Target, a DUF1889 family protein from Pseudomonadota: MNLILEKSLDILSSVVNVSTGLAHPLDESKAKELFKALYKYGVPLKVDEVYSLAIERSWSDHHAKELSKIAEKIGNGRRVQIKYPRNWGEITVKRIIAELG

Starting antibody Fv: VH: DVQLQESGPSLVKPSQTLSLTCSVTGDSVTRRYWSWIRKFPGNRLEYMGFVYNKENIYYNPSLKSRISITRDTSKNQYYLDLNSVTTEDTATYYCANRSGQYWGQGTLVTVSA VL: DIVLTQSPATLSVTPGNSVSLSCRASQSVIIYLHWYQQKSHESPRLLIKYISTLESGIPSRFSGSGSGTDFTLSINSVETEDFGMYFCQQSLTEPYTFGGGTKLEIK

The site is largely helical and rich in acidic residues. VH faces mainly the target stretch from Lys46 to Asp61, while VL meets Lys7, Asp10 and Ser58. Binder residues are prefixed VH or VL, and unprefixed residues belong to the target. Numbering is sequential along each chain. All structures and the direction of every binding change are computational predictions, unconfirmed by measurement.

## Mutant 1

Combining VH p.Arg32Phe with VH p.Tyr52Ser is far inferior to the starting design by the score. Originally, VH Tyr52 lies against Asp48, Glu49 and Ser52, hydrogen bonding to Ser52 and the Asp48 backbone, while VH Arg32 grazes Ser52 and Ile55. Serine may be too small to cover this patch, but the mutant cannot be placed reliably.

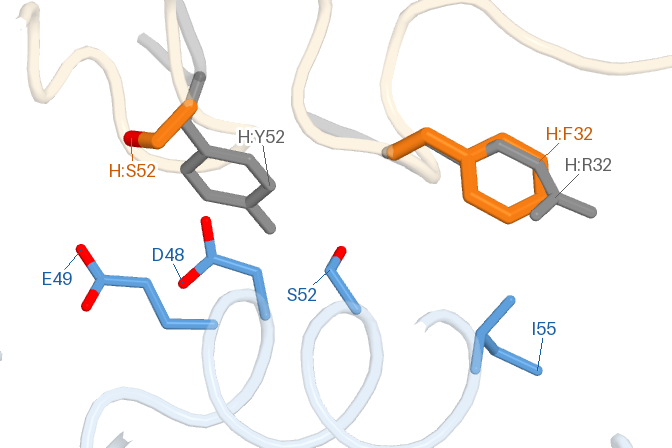
VH p.Tyr52Ser and VH p.Arg32Phe overlaid on the earlier pose, with old side chains gray, new ones orange, and target Asp48, Glu49, Ser52 and Ile55 blue. Throughout, dashed lines are the polar contacts of just the one model drawn; a bond that most other predictions lack is treated as absent in the text.

## Mutant 2

VH p.Arg98Asn with VL p.Tyr32His is expected to be a much weaker binder. VH Arg98 forms salt bridges with Glu6 and Glu56, which neutral asparagine cannot reproduce, and VL Tyr32 contacts Lys7 and Asp10. The new binding geometry is uncertain.

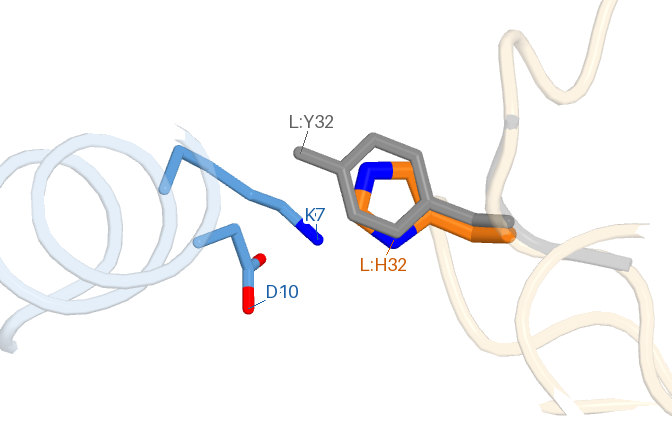
VL p.Tyr32His overlaid on the earlier pose, with Lys7 and Asp10.

## Mutant 3

VH p.Arg32Asp plus VL p.Tyr50Lys is far inferior by the score. No dependable complex emerges. Plausible costs are an added negative charge near an acidic surface and removal of the VL Tyr50 hydrogen bond to Asp10.

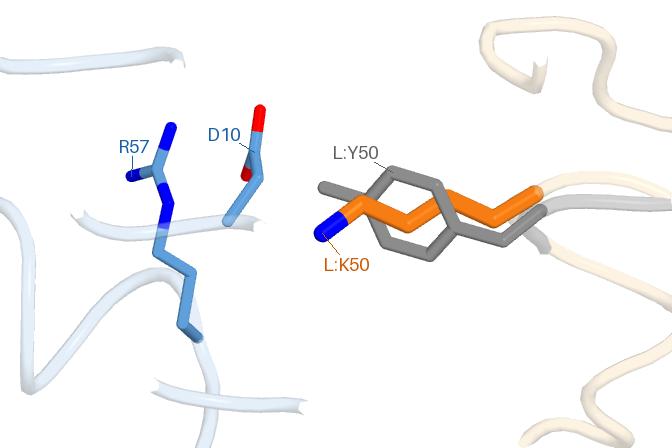
VL p.Tyr50Lys overlaid on the earlier pose, with Asp10 and Arg57.

## Mutant 4

With VH p.Tyr52His and VL p.Tyr50Met, a much weaker binder is expected. Both tyrosines make hydrogen bonds to the target, so the pair may loosen both chains at once, although the new contacts are unresolved.

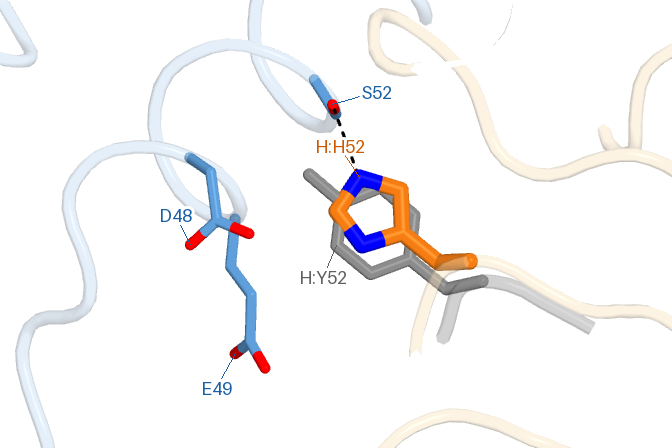
VH p.Tyr52His with Asp48, Glu49 and Ser52.

## Mutant 5

VH p.Tyr33Phe with VH p.Asn56Asp is far inferior by the score. VH Tyr33 rests on Leu53, and VH Asn56 brushes Asn2 and Glu49. Without a trustworthy mutant structure, the missing hydroxyl and repulsion from Glu49 are only possible causes.

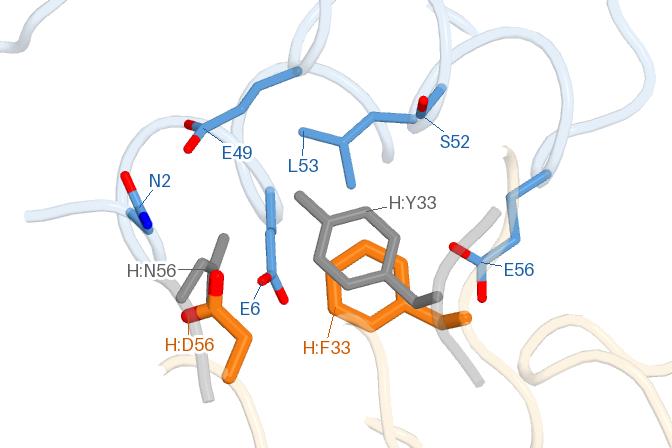
VH p.Tyr33Phe and VH p.Asn56Asp with target residues including Asn2, Glu49 and Leu53.

## Mutant 6

VH p.Tyr33Ile plus VH p.Ser99Lys is expected to bind much more weakly. The original residues pack against Leu53 and Glu56, respectively. The replacements may fit poorly despite lysine's complementary charge, but their placement is uncertain.

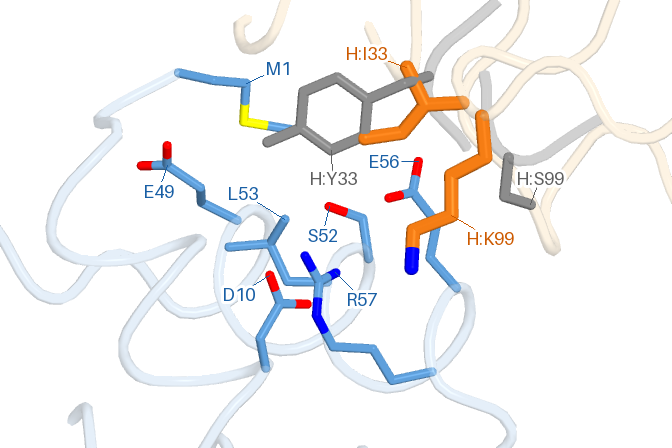
VH p.Tyr33Ile and VH p.Ser99Lys with target residues including Leu53, Glu56 and Arg57.

## Mutant 7

VH p.Asn56Ser with VL p.Ile30Arg is superior by the score and becomes the working design. Where VL Ile30 scarcely reaches Glu99, arginine packs against it and forms a salt bridge. VH Ser56 only grazes Met1, and VL Ser91 loses a backbone hydrogen bond to Lys7. The new charge pair may help, though neither mutation is tested alone.

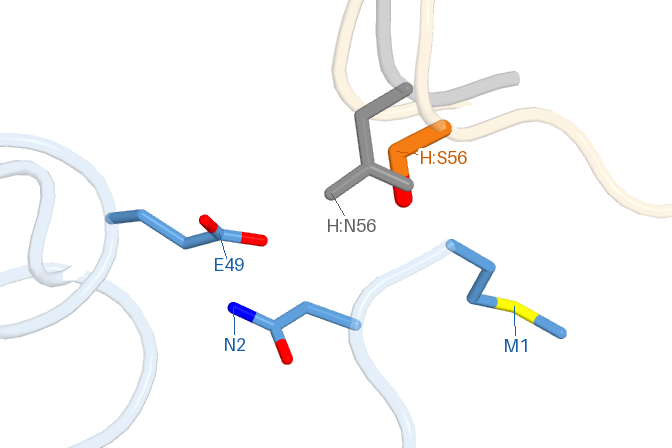
VH p.Asn56Ser with Met1, Asn2 and Glu49.

## Mutant 8

VH p.Tyr52Leu with VL p.Ile51Val is comparable to the working design by the score and is not retained. Leucine gives up the tyrosine's hydrogen bonds but covers Asp48, Glu49 and Ser52, and VL position 51 has no steady contact either way. Nearby changes may offset one another: VH Asn53 gains a hydrogen bond to Asp48, for example, while VH Glu55 loses its salt bridge to Lys46.

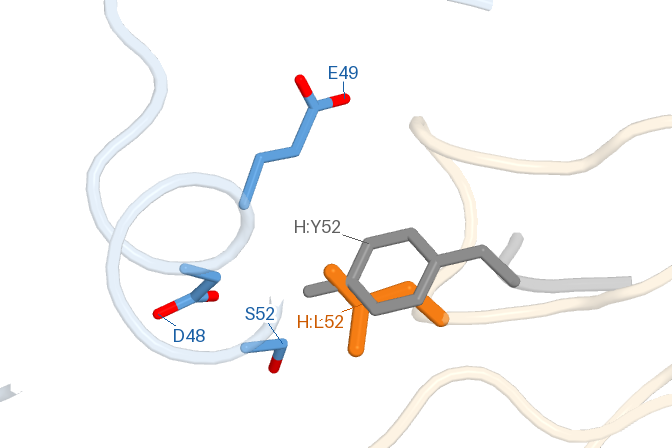
VH p.Tyr52Leu with Asp48, Glu49 and Ser52.

## Mutant 9

VL p.Ile31Asn plus VL p.Pro95Leu is expected to be a stronger binder, and both mutations are carried forward. Neither position contacts the target steadily, before or after, so direct contacts do not explain the gain. Elsewhere, VH Arg31 and VH Arg32 settle against Ile55. VH Arg32 also takes over the Glu56 salt bridge from VH Arg98, which no longer sits close to the like-charged Arg57. An indirect effect is possible.

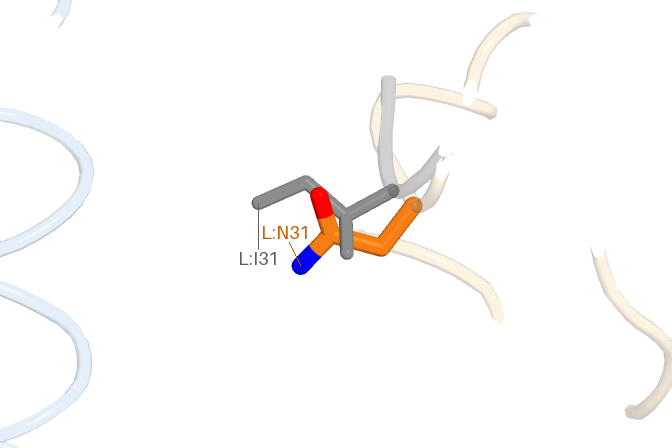
VL p.Ile31Asn, with no target residue near enough to draw.

## Mutant 10

VH p.Arg31Asp with VH p.Ser99His is far inferior by the score. In the working design, VH Arg31 bonds to Tyr51 and Ser52 and pairs with Asp61, while VH Ser99 hydrogen bonds to Glu56. Aspartate could repel Asp61 and histidine could crowd Glu56, but no reliable complex is available to check this.

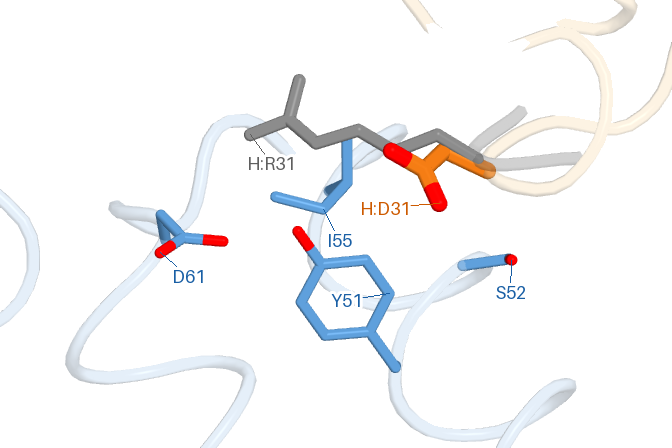
VH p.Arg31Asp with Tyr51, Ser52, Ile55 and Asp61.

## Mutant 11

VH p.Tyr52Ile and VH p.Ser99Arg together give a predicted weaker binder. Isoleucine keeps only a glancing contact with Ser52, suggesting that its branching fits less well than leucine's. VH Arg99 gains a salt bridge to Asp10, but loses the serine's hydrogen bonds to Glu56 and approaches the positive Arg57. Glu56 also loses its bonds to VH Arg32 and VH Asn97.

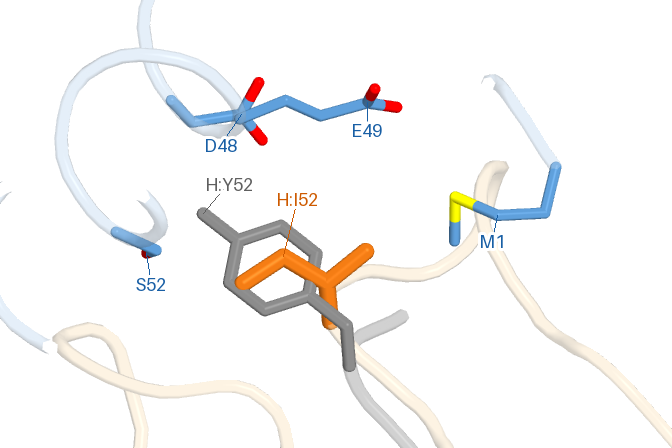
VH p.Tyr52Ile with Met1, Asp48, Glu49 and Ser52.

## Mutant 12

VH p.Tyr52Leu with VL p.Arg30Ser leaves expected binding about unchanged, and the working design stands. Leucine again packs against Glu49 and Ser52, and VH Ser56 gains a hydrogen bond to Glu49. VL Ser30 replaces the Glu99 salt bridge with a hydrogen bond, so a neutral polar contact may suffice there.

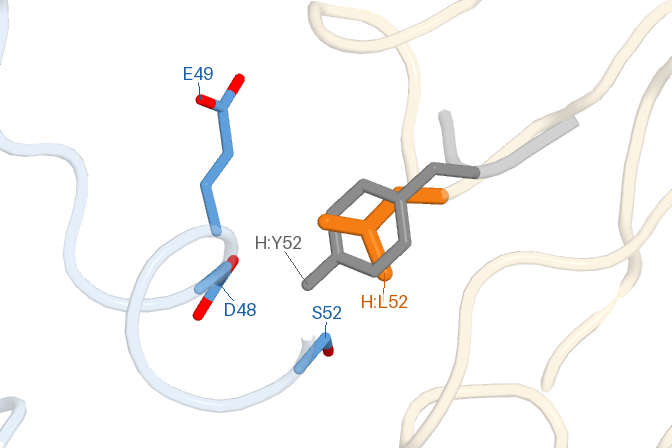
VH p.Tyr52Leu with Asp48, Glu49 and Ser52.

## Mutant 13

VH p.Arg31Asn plus VH p.Ser56Gly is far inferior by the score. Asparagine keeps the backbone hydrogen bond to Ser52 and touches Tyr51, but loses the Asp61 salt bridge, the Tyr51 hydrogen bond and the Ile55 packing. Glycine removes only marginal contacts with Met1 and Glu49. Losing arginine's reach and charge seems the likelier cause, although glycine could also loosen its loop.

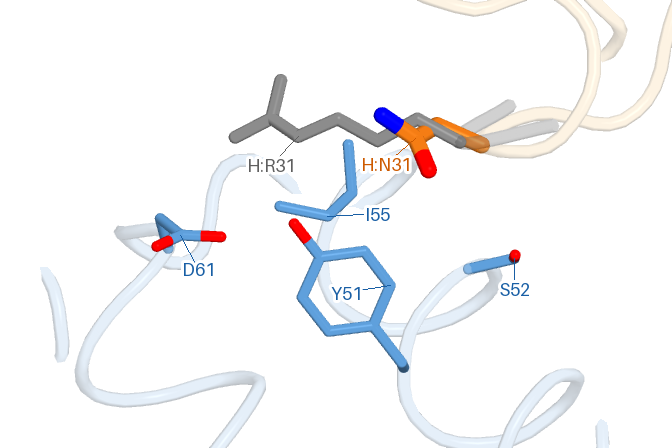
VH p.Arg31Asn with Tyr51, Ser52, Ile55 and Asp61.

## Mutant 14

The mutant carrying VH p.Arg32Ser and VL p.Glu94Val is expected to be a much weaker binder. Serine still touches Glu56, but without the salt bridge, and neither VH position 31 nor 32 now packs against Ile55. VL Val94 keeps the contact with Leu3 but loses Met1. Losses on either chain could contribute.

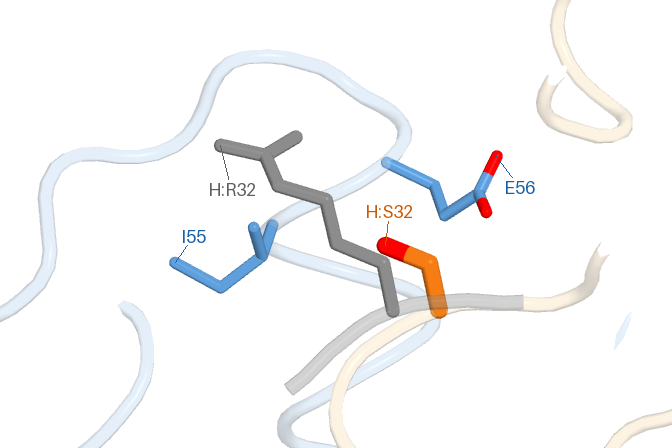
VH p.Arg32Ser with Ile55 and Glu56.

## Mutant 15

VH p.Arg32Lys with VH p.Arg98Gly is far inferior by the score. The two arginines pair with Glu56 and Glu6, respectively. Lysine preserves the charge, whereas glycine removes the side chain entirely, but the complex is too uncertain to show which change matters.

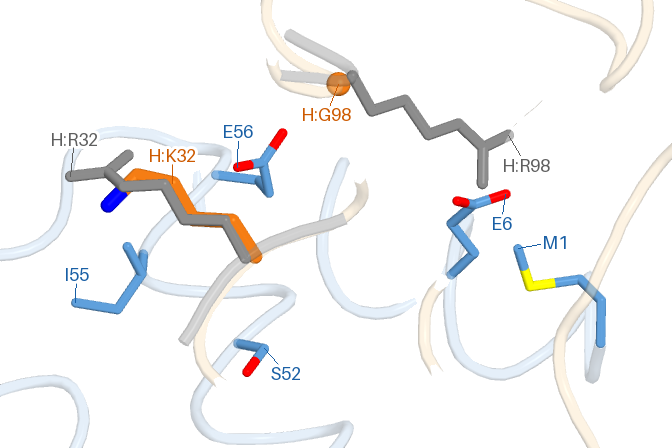
VH p.Arg32Lys and VH p.Arg98Gly overlaid on the earlier pose, with target residues including Glu6, Ile55 and Glu56.

## Mutant 16

From VH p.Tyr52Asp plus VH p.Arg98Ser, a much weaker binder is expected. The mutant has no well-defined position on the target. In the previous geometry, aspartate would replace the tyrosine's packing with a negative charge beside Asp48 and Glu49, and serine could not form the Glu6 salt bridge.

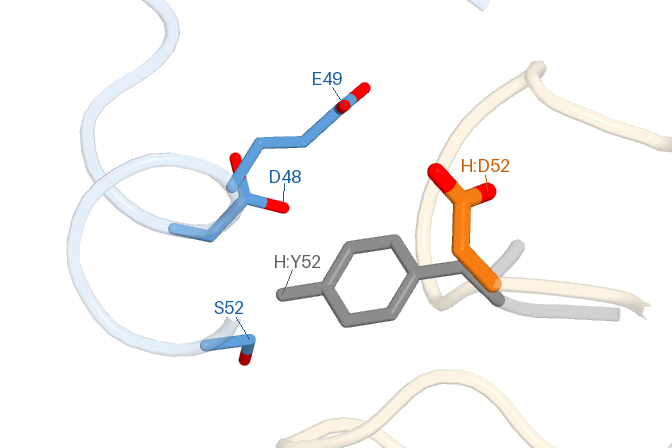
VH p.Tyr52Asp overlaid on the earlier pose, with Asp48, Glu49 and Ser52.

## Mutant 17

VL p.Tyr32Asp with VL p.Thr93Gly is superior by the score, and both are kept. Aspartate exchanges packing against Lys7 and Asp10 for a salt bridge to Lys7, which may outweigh its closeness to the like-charged Asp10. VL Gly93 lightly touches Leu3, where threonine has no steady contact. Their contributions cannot be separated.

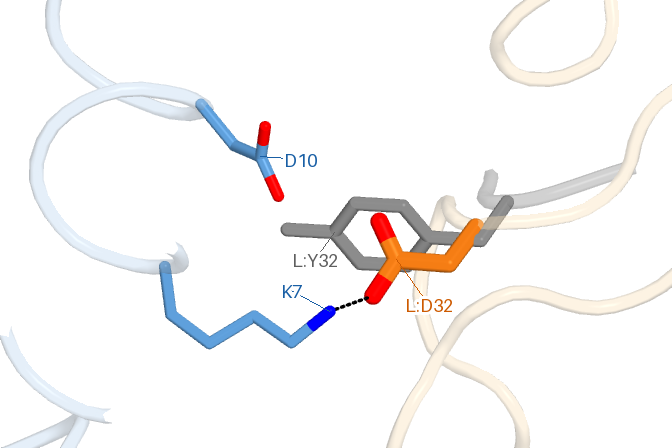
VL p.Tyr32Asp with Lys7 and Asp10.

## Final design and target preferences

Mutant 17 is the best design overall, far superior to the start by the score, with a confidently predicted interface. It carries VH p.Asn56Ser and, in VL, p.Ile30Arg, p.Ile31Asn, p.Tyr32Asp, p.Thr93Gly and p.Pro95Leu.

Final sequences: VH: DVQLQESGPSLVKPSQTLSLTCSVTGDSVTRRYWSWIRKFPGNRLEYMGFVYNKESIYYNPSLKSRISITRDTSKNQYYLDLNSVTTEDTATYYCANRSGQYWGQGTLVTVSA VL: DIVLTQSPATLSVTPGNSVSLSCRASQSVRNDLHWYQQKSHESPRLLIKYISTLESGIPSRFSGSGSGTDFTLSINSVETEDFGMYFCQQSLGELYTFGGGTKLEIK

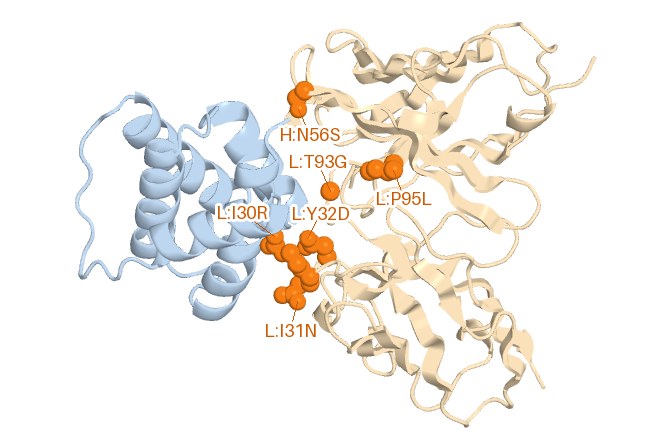
The final complex, with the target pale blue, the binder pale orange and side chains that differ from the start as orange spheres.

The predictions favor a binder that matches this acidic surface with arginines at VH positions 31, 32 and 98, paired with Asp61, Glu56 and Glu6. They also favor keeping VH Tyr33 against Leu53, the small VH Ser99 bonded to Glu56, and VL Tyr50 bonded to Asp10. VH position 52 appears to need a side chain that packs across Glu49 and Ser52, as tyrosine and leucine do. In VL, the favored designs offer Glu99 an arginine or serine at position 30, and the best offers Lys7 an aspartate at position 32.

The predictions disfavor replacing the three VH arginines, placing aspartate at VH positions 31, 32, 52 or 56, and enlarging VH Ser99. Because every mutant carries two mutations, each of these single-position preferences remains an inference.